# Nanobody Mutations at the HypA Interface

The target is the hydrogenase maturation factor HypA from Ignavibacteriota.

Target sequence: MHELSVAQSIVEIIQQHVPRSEWERVAAVRLKIGAIAGVVPESLEFSFQAITAESTMSHARLEIESIPFRIHCHTCLTTAENEIGVAQCSSCGSTDTNIISGSELDVSEIEIADPEAVRP

Starting nanobody, numbered sequentially rather than by an antibody scheme: QVQLVESGGGLVRTGGSLRLSCAASGSLSSSTLTKWYRQAPGLQREWIATIGSRGETLYASSVEGRFTGSRENEETVYLYLNNLEPEDTAVYYCEVRDIKRIEVYWGQGTQVTVSS

Backbone model:
Amino acid sequence: MHELSVAQSIVEIIQQHVPRSEWERVAAVRLKIGAIAGVVPESLEFSFQAITAESTMSHARLEIESIPFRIHCHTCLTTAENEIGVAQCSSCGSTDTNIISGSELDVSEIEIADPEAVRP
Amino acid sequence: QVQLVESGGGLVRTGGSLRLSCAASGSLSSSTLTKWYRQAPGLQREWIATIGSRGETLYASSVEGRFTGSRENEETVYLYLNNLEPEDTAVYYCEVRDIKRIEVYWGQGTQVTVSS
Repeated sequence: MHELSVAQSIVEIIQQHVPRSEWERVAAVRLKIGAIAGVVPESLEFSFQAITAESTMSHARLEIESIPFRIHCHTCLTTAENEIGVAQCSSCGSTDTNIISGSELDVSEIEIADPEAVRP
Repeated sequence: QVQLVESGGGLVRTGGSLRLSCAASGSLSSSTLTKWYRQAPGLQREWIATIGSRGETLYASSVEGRFTGSRENEETVYLYLNNLEPEDTAVYYCEVRDIKRIEVYWGQGTQVTVSS
């Protein structure tokens, strides 16, 4: 996953959901990023800064929630965090499992600041 | 409870140089991003530089080529101000975002005054 491309997609999402007159009021963009999404949070934050730095979105920051890799075992009927990329149940050894979380790459919230609270 | 302290400001003649520092009083994670801003009297705060956790740098066009940022470690970042002009007179602030902890800190600022 190329973090610059992800950062560009985030800007596009903001532009689709926020009226242009309010872009300078975007304070935060909240993201959920899974452990196996292939995106490095530090690189994504820097890439987002690089593409927004001298724009009307320059006040926007990313707030990234990391989502662990979890599987559900159909033999044990349990859901648990597992070693990244390992879909074998650590309790019973079964491979009859589903990945429940860890591949997220979602914008969950866009926070708009009050006009009188906007920072330079 | 992390506090940031900017230091290294002062009075300098046109063409001079200063080194500013942004130092945290407590521990930060290994995943931080530091931004430098400045605010001249009567003007809005202006972004001037960003330093990434691995030392990546980005500069505003107004200072590119004259200012250089560097990261010493997770808690300390420098901004080297070269070829200063009276227009660079401002209070300089750092903002640190701790990406892992989802926390943002600001310093109180350090005054830079450039005389002709």

All structures here are computer models, and the effects on binding are predicted from them rather than measured.

## Around target E42 and F46

What do S31G in the binder's CDR1 loop and L58K in CDR2 do?

Result: Predicted affinity is lower than for the starting template. There, binder S31 hydrogen-bonds to target E42, and L58 rests against target F46 and A50. Glycine removes the hydroxyl and lysine brings charge to a nonpolar patch. Either could hurt, but the candidate cannot be placed reliably.

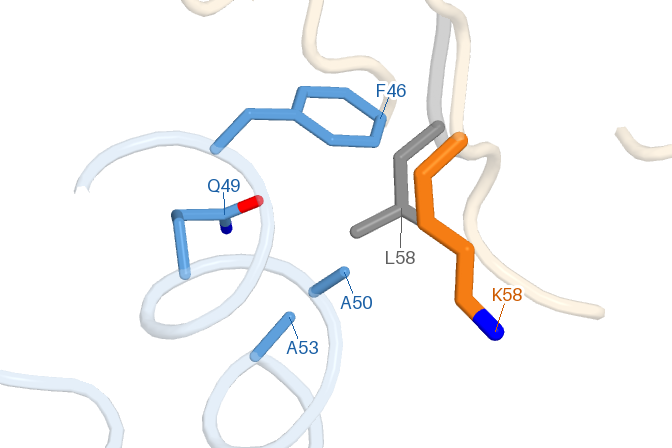
L58K near target F46 and A50, with the old side chain gray, the new one orange and target residues blue. The close-ups each come from a single predicted structure, whose polar contacts are dashed; the text counts only contacts that most of the models share.

How does T50S in CDR2 fare with I99R in CDR3?

Result: Predicted binding is about the same, so the template stays. Binder S50 keeps contact with target F46 and adds a hydrogen bond to Q49. R99 trades packing against target E42 and E45 for a salt bridge to E45. Losses elsewhere, including binder K35's hydrogen bond to target Q49, may offset these additions.

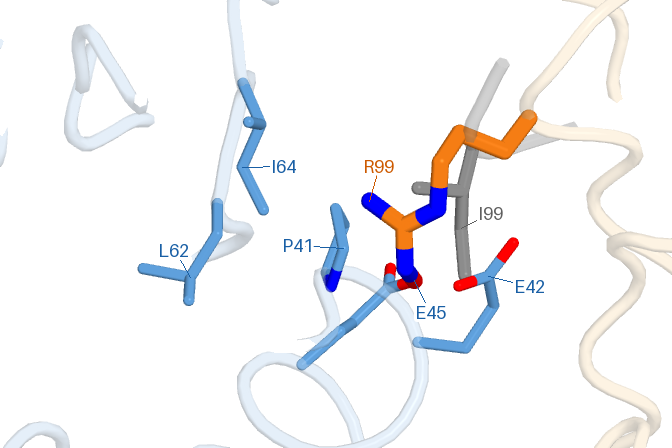
I99R beside target E42 and E45.

What follows from S31F in CDR1 and K100R in CDR3?

Result: The candidate underperforms in silico. Phenylalanine cannot reproduce S31's side-chain hydrogen bond to target E42, which binder K100 only grazes. That suggests position 31 as the cause, though no dependable model confirms it.

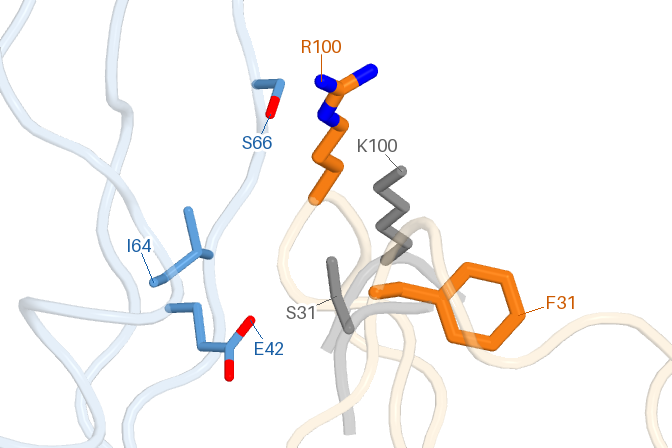
K100R and S31F with target E42, I64 and S66.

How do T50I in CDR2 and I102V in CDR3 compare with the template?

Result: The pair is predicted to bind worse, with no clear placement. Binder T50 lies against target F46, and I102 against target E63. Isoleucine may crowd the first site, or valine may fall short of the second.

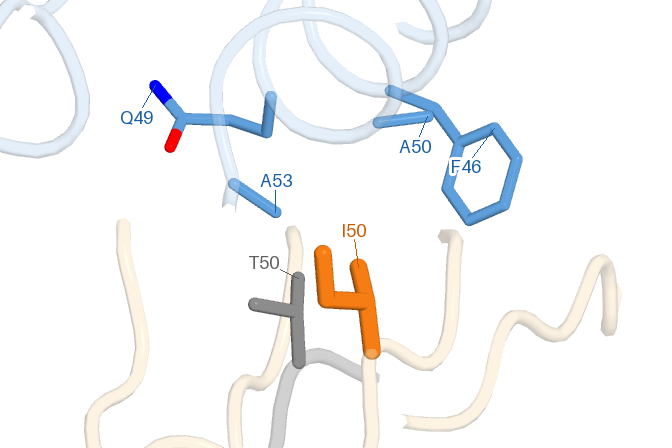
T50I near target F46 and Q49.

## CDR2 and CDR3 facing target E42 and R61

What happens with S53G and R54V in CDR2, plus V104P in CDR3?

Result: A large predicted loss follows. The original residues only brush target E42, S43 and R61, respectively, so their contacts explain little. Glycine and proline might disturb the loops, but the candidate's bound arrangement is uncertain.

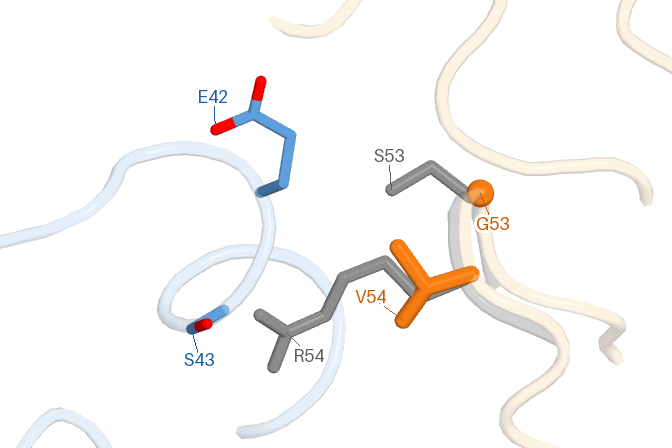
S53G and R54V laid onto the template's pose near target E42 and S43.

What is the effect of R54Y in CDR2 with R97W in CDR3?

Result: Predicted affinity is much higher, and this becomes the template. Where R54 skimmed target S43, Y54 lies against target V40 and E42 and hydrogen-bonds to E42. W97 replaces a salt bridge to target E45 with a hydrogen bond and spreads across E45, R61 and E63. Both aromatics offer a broad surface plus a hydrogen-bond donor, which plausibly suits these long, charged side chains. Their separate shares are unknown.

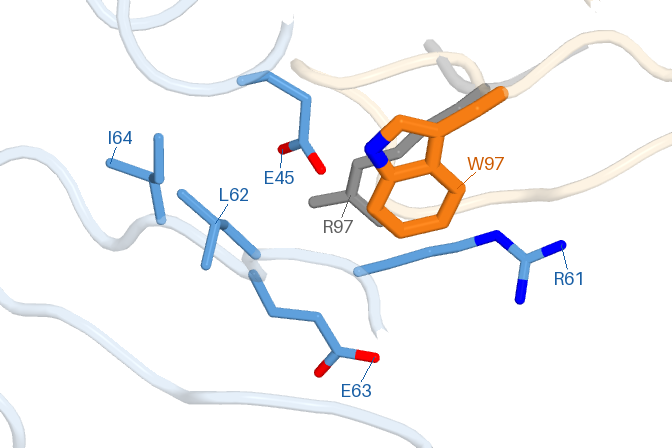
R97W among target E45, R61, L62 and E63.

Where do Y54G in CDR2 and E95L in CDR3 lead?

Result: The calculation disfavors them. G54 loses the tyrosine's contacts with target V40 and E42, and binder S53 also leaves E42. Position 95 has no steady contact before or after, so the missing ring is the likelier cause, despite new framework contacts.

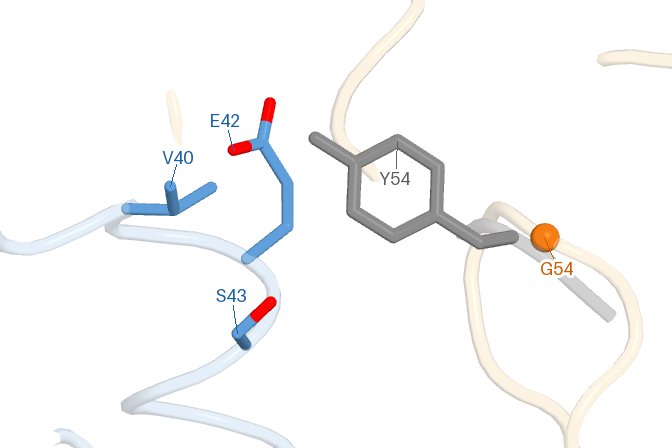
Y54G beside target V40, E42 and S43.

How does the template respond to L33V in CDR1 and T57I in CDR2?

Result: Binding is predicted to be far worse. Binder L33 meets target E45, while T57 hardly reaches target F46. The shorter, β-branched valine may lose that reach or alter local structure, although no trustworthy complex emerges to show it.

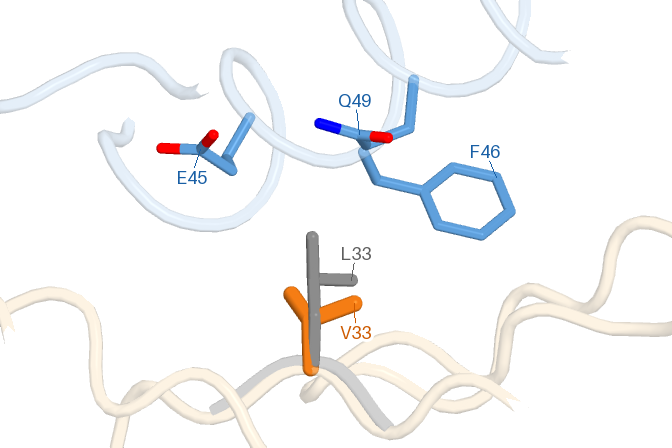
L33V overlaid on the template's pose near target E45, F46 and Q49.

What comes of T57P in CDR2 with W97Y and I99N in CDR3?

Result: This candidate underperforms badly in silico, and its position is unresolved. Tyrosine may not span target E45, R61 and E63 as W97 does. Asparagine lacks the hydrocarbon bulk that I99 lays against target E42 and E45, and proline could distort CDR2.

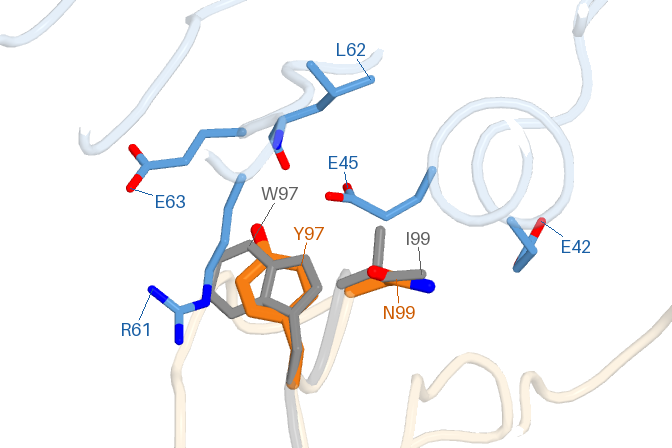
W97Y and I99N placed on the template's pose near target E42, E45, R61 and E63.

What about T57S in CDR2 and E95P in CDR3?

Result: Predicted affinity is much lower, with no reliable placement. Neither original residue makes much contact, so the interface offers little explanation. Proline, lacking a backbone NH, may disrupt the base of CDR3.

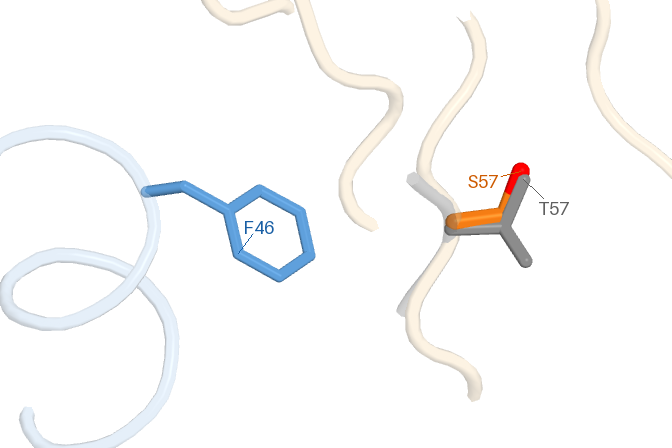
T57S next to target F46.

## The target strand from R61 to I64

How do the CDR3 mutations I102L and V104L perform?

Result: They outperform the template in silico and are carried forward. Binder L102 keeps the contact with target E63, and L104 settles against target R61, which valine only grazed. The longer reach may explain the gain, even though binder L33 and W97 lose packing against target E45.

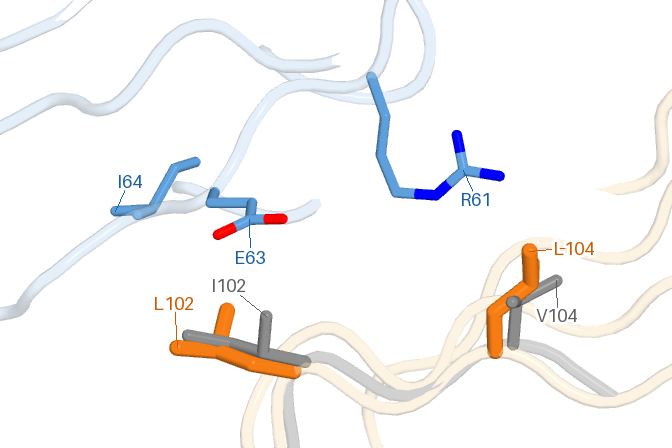
I102L and V104L along target R61, E63 and I64.

What do L58S in CDR2 and L104A in CDR3 change?

Result: They bring a large predicted loss and leave the complex poorly defined. In the template, L58 covers target F46 and A50, and L104 covers target R61. Shortening both probably removes useful nonpolar contact.

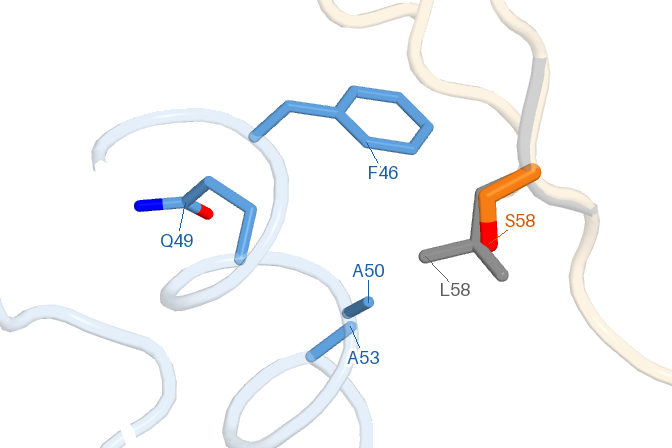
L58S superimposed on the template's pose near target F46 and A50.

How does CDR3 fare with W97R and L102K?

Result: The calculation strongly disfavors the pair. R97 regains the salt bridge to target E45 but puts positive charge close to target R61. Both mutated positions lose contact with target E63, and binder E95 and L104 lose theirs with R61. Repulsion and lost packing probably outweigh the salt bridge.

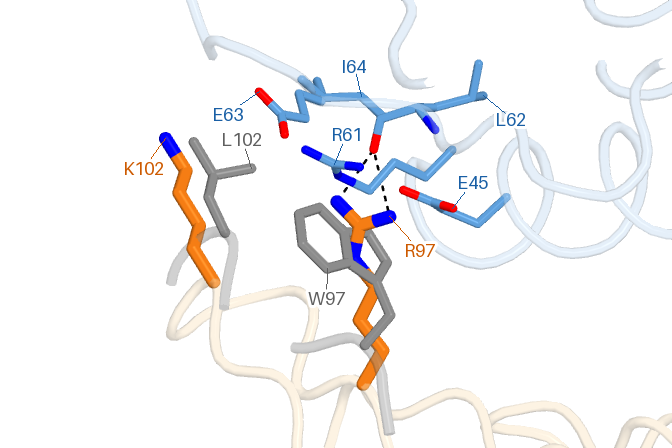
W97R and L102K facing target E45, R61 and E63.

What is predicted for Y54K in CDR2 with L104P in CDR3?

Result: Modelled affinity falls sharply, and no convincing arrangement is found. Lysine lacks the ring that meets target V40 and E42, while proline may bend CDR3 and forfeit contact with target R61.

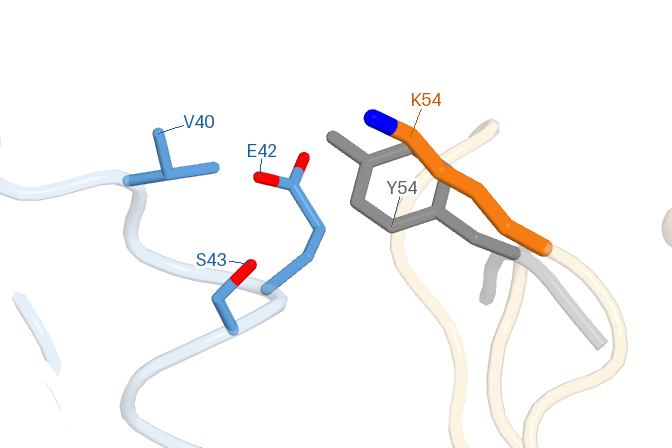
Y54K laid onto the template's pose near target V40 and E42.

## The target helix from E42 to Q49

What happens when S29T and T32V in CDR1 join T50A in CDR2?

Result: This is a predicted gain, and all three enter the template. Binder position 50 shifts its contact from target F46 to Q49. Binder L58 also reaches Q49, while L33 loosens from both. A smaller residue at 50 may let the surfaces settle differently. Positions 29 and 32 make no steady contact but could contribute through loop shape.

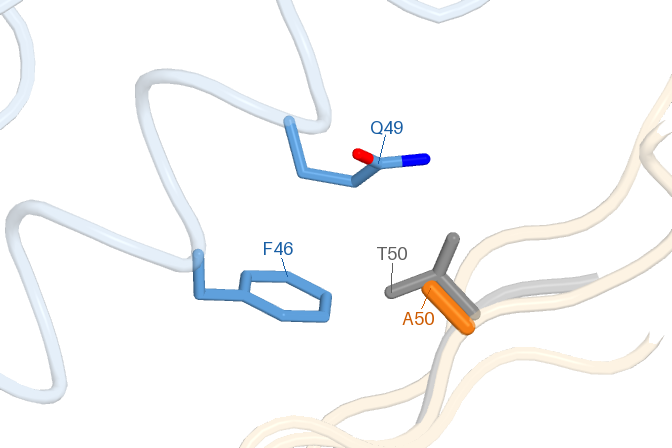
T50A beside target F46 and Q49.

How do S31M in CDR1 and W97R in CDR3 compare?

Result: The candidate is predicted to bind far worse, and its contacts cannot be read reliably. Methionine removes the hydroxyl facing target E42. Arginine replaces the ring lying across target R61 and E63, and may again repel R61.

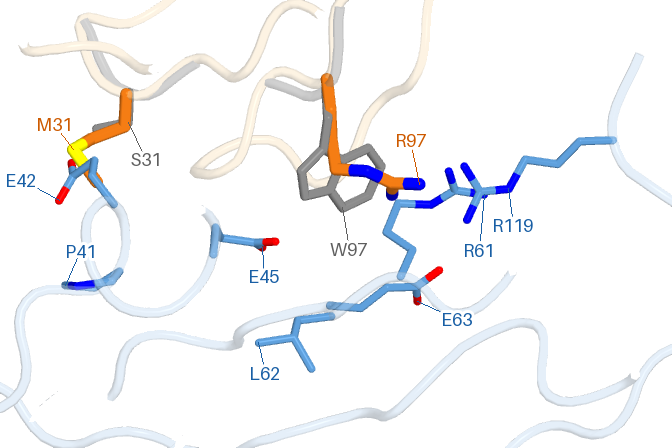
W97R and S31M overlaid on the template's pose near target E42, E45 and R61.

What do L33I in CDR1 and Y54L in CDR2 produce?

Result: Predicted affinity is far lower. Binder I33 gains contact with target E45 and F46, but L54 loses target V40 and E42 and merely brushes S43. Other contacts vanish too, including binder E95's salt bridge to target R119. Hydrophobicity alone seems unable to replace the tyrosine.

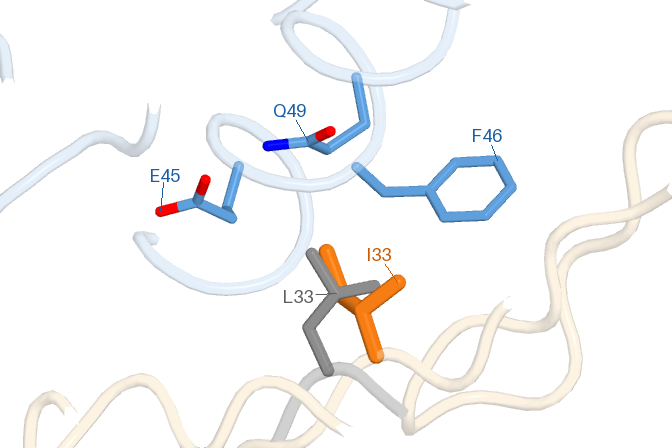
L33I near target E45, F46 and Q49.

## The whole interface

The best design combines S29T, T32V, T50A, R54Y, R97W, I102L and V104L, and is predicted to bind far better than the start.

Its sequence: QVQLVESGGGLVRTGGSLRLSCAASGSLTSSVLTKWYRQAPGLQREWIAAIGSYGETLYASSVEGRFTGSRENEETVYLYLNNLEPEDTAVYYCEVWDIKRLELYWGQGTQVTVSS

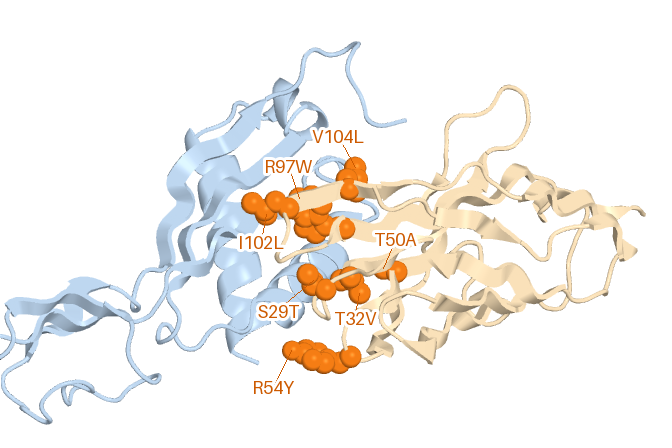
The final complex, with the target pale blue, the binder pale orange and side chains that differ from the start as orange spheres.

The predictions favor aromatics that also donate hydrogen bonds: binder Y54 at target V40 and E42, and W97 between target E45 and the R61–E63 strand. They favor aliphatic side chains around these, with I99 against target E42 and E45, L102 and L104 along the strand, and L58 over target F46, Q49 and A50. Small residues appear to suit binder position 50 and position 31, where serine hydrogen-bonds to target E42.

The calculation disfavors candidates that replace either aromatic, make position 58 polar or introduce proline at 57, 95 or 104. Despite the target's glutamates, no candidate that adds lysine or arginine yields a predicted gain. Because the mutations come in groups, each of these single-position preferences remains an inference.